Designing a nanobody against an SsgA family regulator

The target is an SsgA family sporulation/cell division regulator from Nocardioides.

Target sequence: MDARGRSVELPAGLRYDPLDPWAVEIAFGRTGEEVRWLIGRELLMVGRTDPVGEGDVLVSPSIDERGRASVILELCSPSGRLIAQLSTRELTAFLDRTVAAVPPGTEQVDLDRLVAALVSASE

Starting nanobody (VHH), numbered sequentially rather than by an antibody scheme: QLQLQESGPGLVKPSETLSLTCTVSGGSVSKVNVLLGWIRQPPGKGLEWIGHISYGGYTNYNPSLENRVTISVDTSKNQFSLKLSSVTAADTAVYYCARIDLLFPGSSKELVVYRGQGTLVTVSS

In silico complex, binder last:
């Protein structure tokens, strides 16, 4: 066992919903048994060139076994750590489609949630 | 612990530019999944969103104000700023700076909001 618990190279499905413009959904595993995870879109954009993390997610640039640019996703869960490797070219193509759908800076902030968070903030 | 504090003049003359600075301590202004913004509350009214700026420098301004608003970041001082030009009495309000952290724990999403204590700006001759 490595220092991160189990290490698994799984096919990963990426989805983007323009109604949830800040997030990218990533799915791991077999059909019908998929584990789904939300990752900030900006984290994936930056993580192609610079190691960057937020909470339970670390995104970093890497090189695959054939010398091609890749992106490593490290995801922590109660059952251990999951490490996924994505092609940088494929991730970039995906992210470009999300930019066409919702350009950065046009993502909406839910003002009702913002107001609720301001009221509930502890001092 | 992360804290925000507004600073700037409390009195601004009509037609001039309102200028406020938010100083952040306990965390960097330059961080992915963070929005830095300004909110105001005119007397006797609810909160009004002014605008925000993202890590990548993308701005999003309230359309009713967008031609008069500039939000900018000074990473060397760990500060961000609001400029609102051509002010009138309608711009009298308590102004708050805010930081919005977008968190994605697992399959969920959450907003964590930090705000300053607010500063009253009066537009008066």
């Amino acid at each position: 066992m490595d220092a991160r618990g189990r290490s698994v190279e799984l096919p990963a499905g990426l989805r983007y919903d323009p109604l949830d413009p800040w997030a990218v959904e990533i799915a791991f595993g077999r059909t019908g048994e998929e584990v789904r995870w939300l990752i900030g879109r900006e984290l994936l954009m930056v993580g192609r060139t610079d190691p960057v993390g937020e909470g339970d997610v670390l995104v970093s640039p890497s090189i695959d076994e054939r010398g091609r640019a890749s992106v490593i996703l490290e995801l922590c869960s109660p059952s251990g750590r999951l490490i996924a490797q994505l092609s940088t070219r494929e991730l970039t193509a995906f992210l470009d489609r999300t930019v066409a759908a919702v350009p950065p800076g046009t993502e909406q902030v839910d003002l009702d949630r913002l107001v609720a968070a301001l009221v509930s903030a502890s001092e | 612990q992360l804290q925000l504090q507004e600073s700037g003049p409390g009195l601004v003359k009509p037609s001039e530019t309102l200028s406020l600075t938010c100083t952040v301590s306990g965390g960097s202004v330059s961080k992915v999944n963070v929005l830095l913004g300004w909110i105001r509350q005119p007397p006797g009214k609810g909160l009004e969103w002014i605008g925000h700026i993202s890590y990548g420098g993308y701005t999003n301004y309230n359309p009713s104000l967008e031609n008069r608003v500039t939000i900018s970041v000074d990473t060397s001082k760990n500060q961000f700023s609001l400029k609102l030009s051509s002010v009138t009495a309608a711009d009298t309000a308590v102004y708050y700076c805010a930081r919005i952290d977008l968190l994605f724990p697992g399959s969920s999403k959450e907003l964590v909001v930090y705000r300053g204590q607010g500063t009253l700006v009066t537009v008066s001759s």

All structures and binding changes described here are a computational model's predictions, not experimental observations.

1. Q: What does N60Y do in the binder's CDR2? A: It is predicted to be harmful. N60 makes a hydrogen bond to the backbone of target G105, whereas tyrosine only grazes that loop residue. Binder Y58 also loses its contact with G105. A short polar side chain seems to suit this stretch of backbone better than a ring. The starting sequence remains the working design.

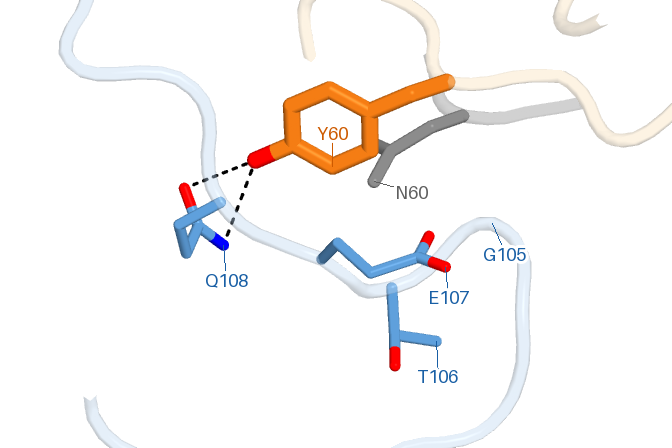
N60Y, with the old side chain in gray, the new one in orange, and target G105, T106, E107 and Q108 in blue. Only one of the repeated predictions is pictured each time, with dashes for its possible hydrogen bonds; the discussion ignores those that don't recur across predictions.

2. Q: How does F104H fare in CDR3? A: The mutant is far less likely to bind, by the model. F104 nestles among target W22, A23, L38, I39 and G40, a largely hydrophobic patch. Histidine finds no stable contact, probably because its ring is too polar, and the backbone hydrogen bond between binder G106 and target L38 disappears. F104 stays.

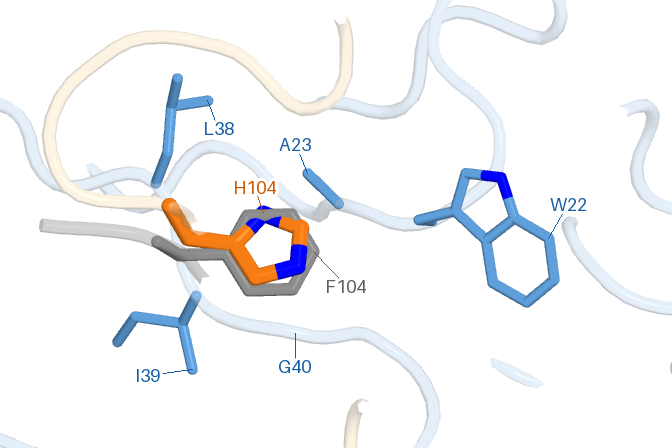
F104H with target W22, A23, L38, I39 and G40.

3. Q: What follows from Y55S in CDR2? A: This mutation is predicted to be very harmful and is dropped. Y55 lies against E42 and V46 on a target helix. Serine gains a hydrogen bond to E42 but gives up that packing, which suggests that the bond cannot replace the ring's broad surface.

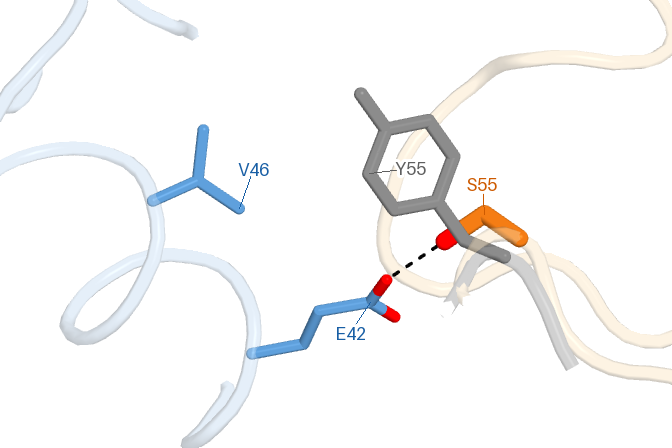
Y55S with target E42 and V46.

4. Q: What is the effect of V32N in CDR1? A: By the model, binding becomes much less likely. V32 sits against target E42, L43, V46 and V52, mostly nonpolar neighbours that would plausibly disfavor an amide. The mutant cannot be placed reliably on the target, so its contacts are unknown. Valine is retained.

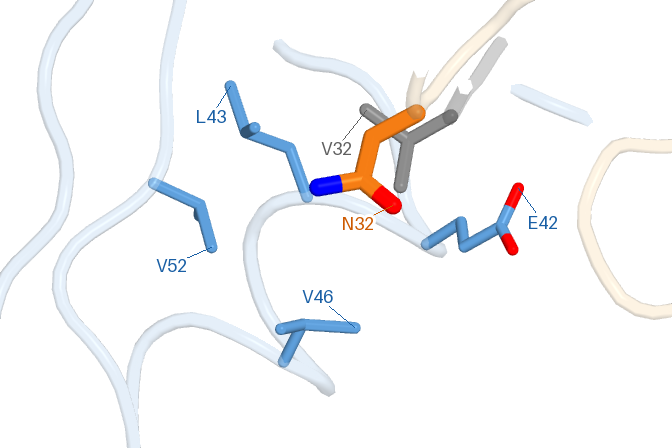
V32N with target E42, L43, V46 and V52.

5. Q: What happens when L103K and S107N are combined in CDR3? A: The pair is predicted to be helpful, and both enter the working design. Binder S107 only brushes target R36 and L38, while the longer asparagine settles against R36. Binder position 103 hardly reaches target E54 as either leucine or lysine, although a positive charge may suit that acidic neighbour. Neither mutation is tested alone, so the credit cannot be divided.

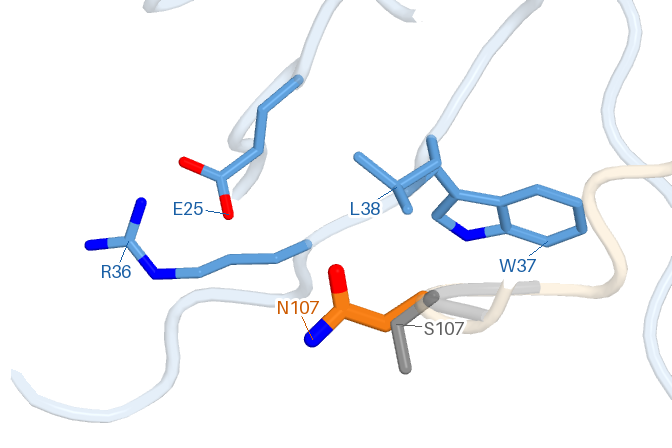
S107N with target E25, R36, W37 and L38.

6. Q: What about N33Y in CDR1 together with L102D in CDR3? A: The combination is predicted to be very harmful and is discarded. Beforehand, binder N33 has a backbone hydrogen bond to target E42 and rests against target E54, while binder L102 leans on target W22. Afterwards, the model finds no dependable arrangement. A charge beside the tryptophan or extra bulk in CDR1 could be responsible.

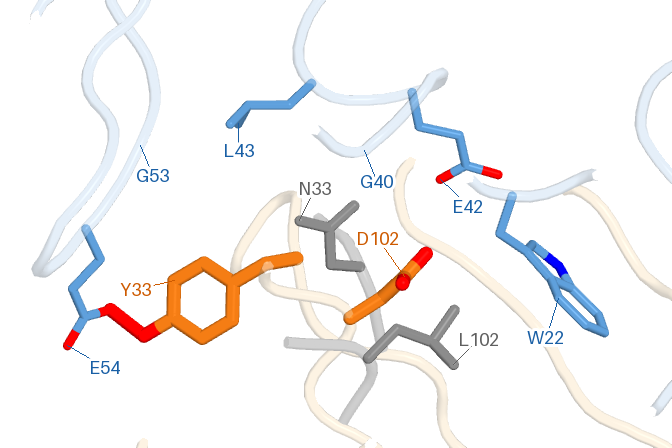
N33Y and L102D with target W22, G40, E42, L43, G53 and E54.

7. Q: How do L102I and the reversal K103L affect the design? A: Together they make it less likely to bind, by the model, and neither is kept. Isoleucine still meets target W22, and binder position 103 still skims target E54. The losses lie elsewhere: binder V32 leaves target L43, binder H52 leaves target V109, and binder G106 loses its backbone bond to target L38. Either mutation might have shifted the loops.

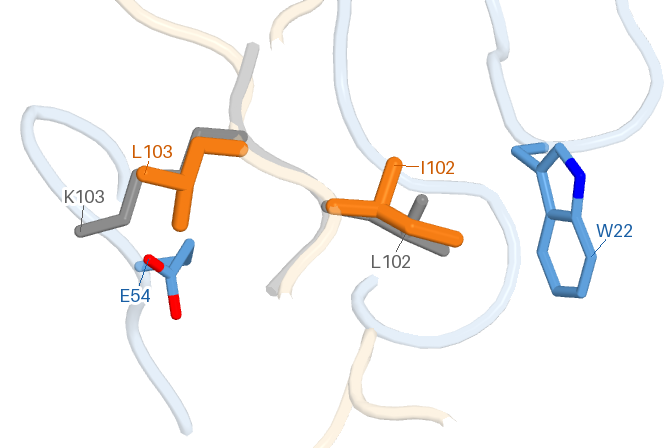
L102I and K103L with target W22 and E54.

8. Q: What does Y55T do? A: It is predicted to be very harmful, so tyrosine stays. Threonine scarcely reaches target E42 and loses target V46. Binder G56 also loses a backbone hydrogen bond to E42, and binder V32 and K109 lose packing against target L43 and D20, respectively. As in round 3, a small hydroxyl side chain seems a poor substitute for the ring.

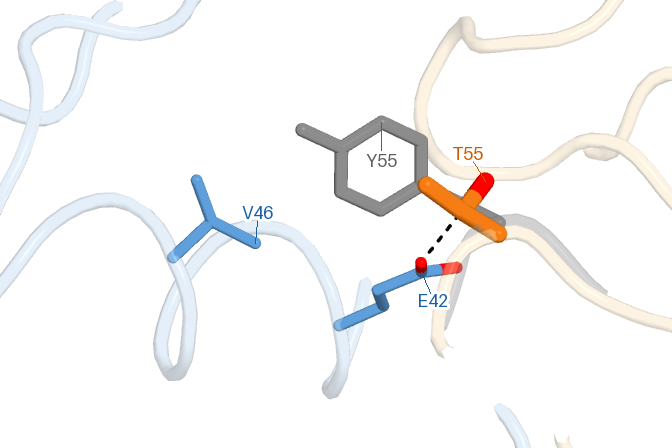
Y55T with target E42 and V46.

9. Q: How does the design respond to N107F? A: It is less likely to bind, by the model, and keeps N107. Phenylalanine preserves the contact with target R36 and adds one with W37 on the same strand. These contacts do not explain the decline.

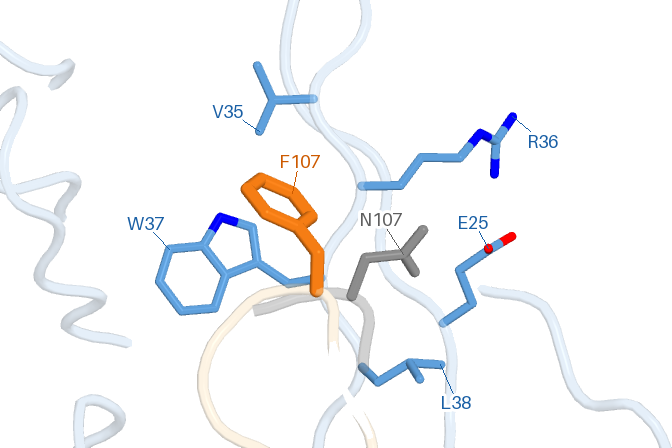
N107F with target E25, V35, R36, W37 and L38.

10. Q: What comes of N33L in CDR1? A: The mutation is predicted to be helpful and joins the working design. Leucine keeps the backbone hydrogen bond to target E42 and the contact with target E54, and adds packing against target G40 and E42. Its nonpolar branch probably fits against the glycine and the glutamates' carbon stems. That apparently outweighs the contacts that binder V32, H52 and Y55 lose with target L43, V109 and E42, respectively.

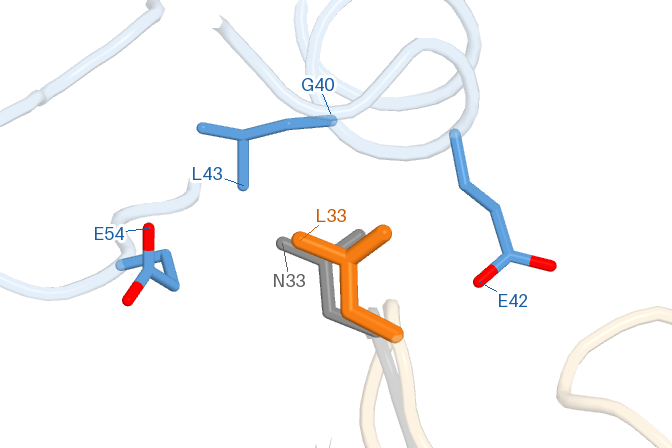
N33L with target G40, E42, L43 and E54.

11. Q: What does L111F change in CDR3? A: It is predicted to be harmless but brings no gain, so leucine remains. Binder L111 lies along target R113, whereas phenylalanine only grazes target V109 and R113. Binder Y55 regains its contact with target E42, which may offset the looser fit.

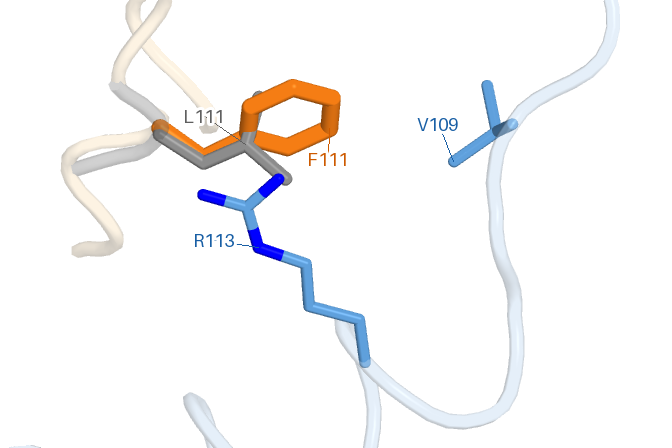
L111F with target V109 and R113.

12. Q: How do V32K and L33Y fare together? A: Binding is far less likely, by the model, and both are dropped. Lysine keeps target E42 but loses valine's contacts with target V46 and V52. Tyrosine trades target E54 for W22 and hydrogen-bonds to the target backbone at R41, E42 and L43. Elsewhere, binder V113 gains target A121, but binder L47, Y55 and N60 lose their holds on target V115, V46 and G105. The new bonds seem not to repay the lost hydrophobic packing.

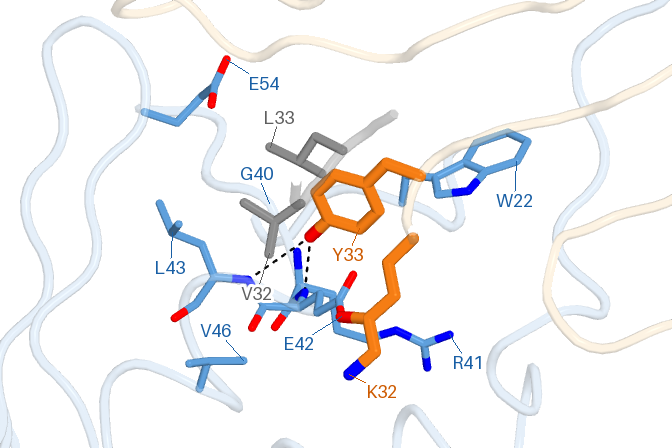
V32K and L33Y with target W22, G40, R41, E42, L43, V46 and E54.

13. Q: What happens with V32G? A: Glycine is predicted to be very harmful and is not adopted. It removes the side chain that meets target E42, V46 and V52, and no trustworthy complex emerges. Taken with rounds 4 and 12, this suggests that the site needs a compact hydrophobic group.

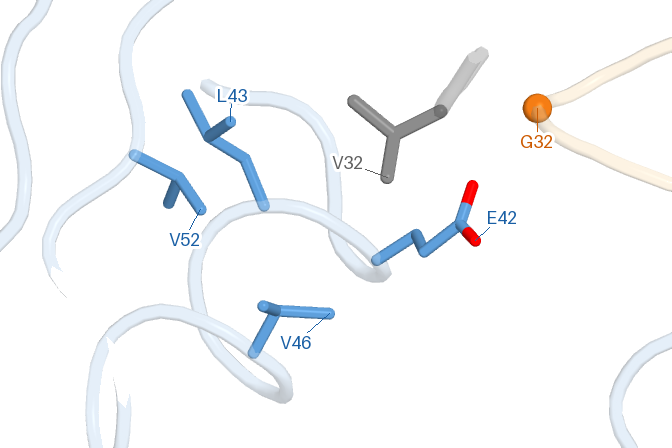
V32G with target E42, L43, V46 and V52.

14. Q: What is the effect of G106Y with N107P in CDR3? A: The design is about as likely to bind as before, by the model, and the pair is not carried forward. Tyrosine exchanges glycine's backbone hydrogen bond with target L38 for packing against target V35, W37 and S77. Proline only brushes target R36 and L38, as N107 now does in the working design, and binder Y55 regains target E42. The gains and losses appear to cancel.

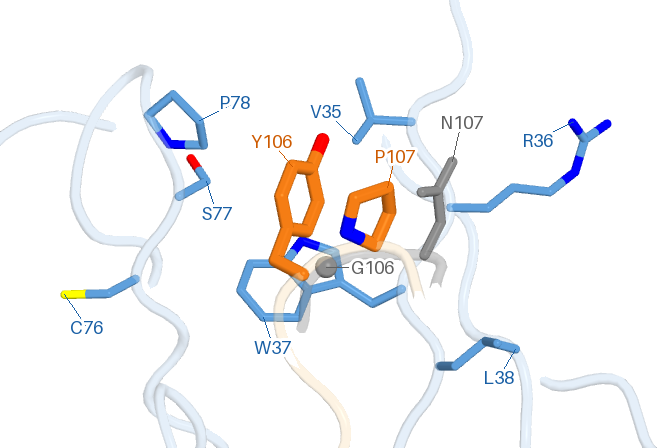
G106Y and N107P with target V35, R36, W37, L38 and S77.

15. Q: What do Y55D and Y58T do in CDR2? A: They are predicted to be very harmful as a pair, so both tyrosines stay. Aspartate loses target V46 and puts a negative charge near target E42, where repulsion is likely. Threonine keeps target G105 but loses target P104, and the hydrogen bond from binder N60 to G105 breaks.

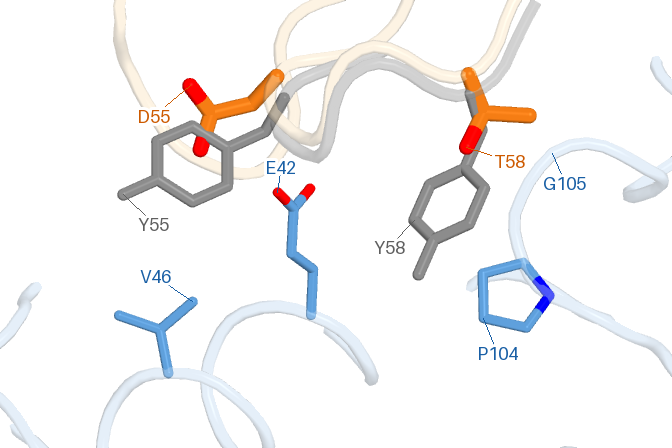
Y55D and Y58T with target E42, V46, P104 and G105.

16. Q: What about Y55K combined with L111E? A: This version is less likely to bind, by the model, and is set aside. Lysine gives up target V46 and hardly meets target E42. Glutamate replaces leucine's packing against target R113 with a salt bridge, but binder K109 loses its own bridge to target D20, and binder V113 leaves target L114. Matching charges apparently does not cover these losses.

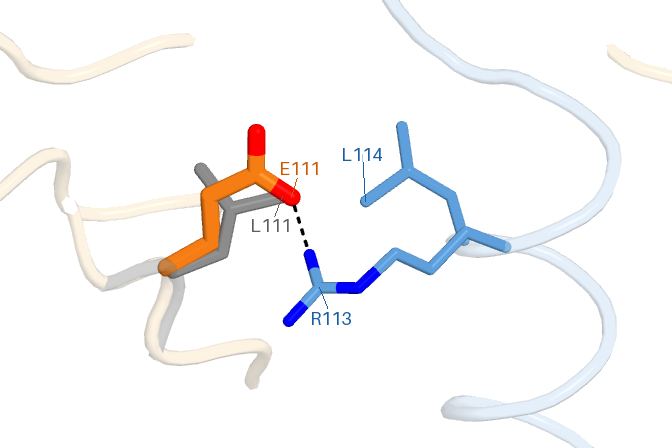
L111E with target R113 and L114.

17. Q: How does L33H fare? A: Histidine is predicted to be very harmful, and leucine stays. It retains packing against target G40 and E42 and the backbone bond to E42. It also swaps target E54 for L43, adding a hydrogen bond to that residue's backbone. Losing E54 or burying a polar ring may matter, but the contacts do not account for so large a drop.

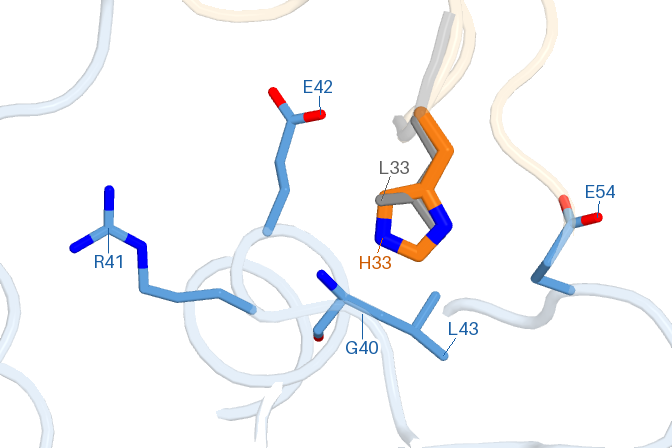
L33H with target G40, R41, E42, L43 and E54.

18. Q: What results from L102E? A: By the model, the mutant is much less likely to bind and is not kept. Glutamate still lies against target W22, binder K103 gains a salt bridge to target E54, and binder Y55 regains target E42. However, binder N60 loses its bond to target G105. A plausible cost is holding a charged group against the tryptophan's nonpolar surface.

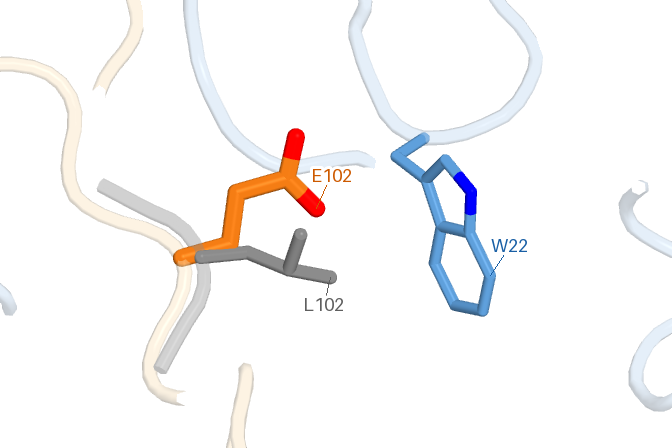
L102E with target W22.

The best design carries N33L, L103K and S107N. By the model, it is far more likely to bind than the starting nanobody, and its interface is predicted with confidence.

Final sequence: QLQLQESGPGLVKPSETLSLTCTVSGGSVSKVLVLLGWIRQPPGKGLEWIGHISYGGYTNYNPSLENRVTISVDTSKNQFSLKLSSVTAADTAVYYCARIDLKFPGNSKELVVYRGQGTLVTVSS

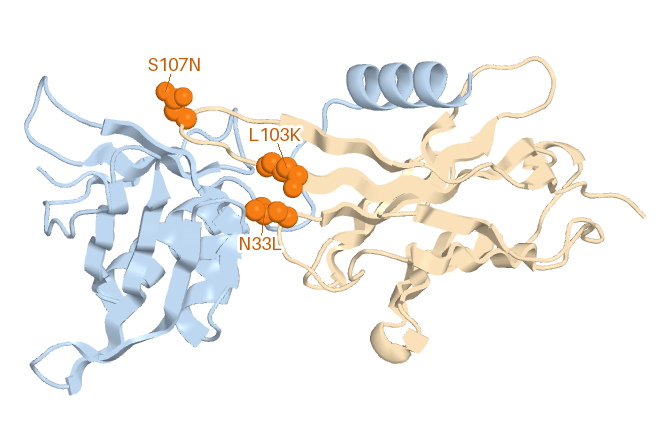
The final complex, with the target in pale blue, the binder in pale orange and the side chains that differ from the start as orange spheres.

The predictions favor a binder that meets this target with well-fitted hydrophobic side chains. In CDR1, that means valine at 32 against target V46 and V52, and leucine at 33 across target G40, E42 and E54. In CDR2, they favor tyrosine at 55 against target V46 and asparagine at 60 to bond with the backbone of target G105. In CDR3, they favor leucine at 102 and phenylalanine at 104 around target W22, with K103 and N107 supported as a pair.

Binder positions 106 and 111 appear more tolerant, accepting an aromatic ring without predicted gain, in the former case alongside proline at 107. The modelled interface also uses binder I39, L47, W49, I100, V113 and R115 against the helical target surface from L111 to S122, plus a salt bridge from binder K109 to target D20, though none of these binder positions is mutated here.

The predictions argue against polar residues or glycine at binder position 32, histidine at 33 or 104, small side chains at 55, and negative charge at 102. An added hydrogen bond or salt bridge is generally not expected to repay the loss of good hydrophobic packing on this target.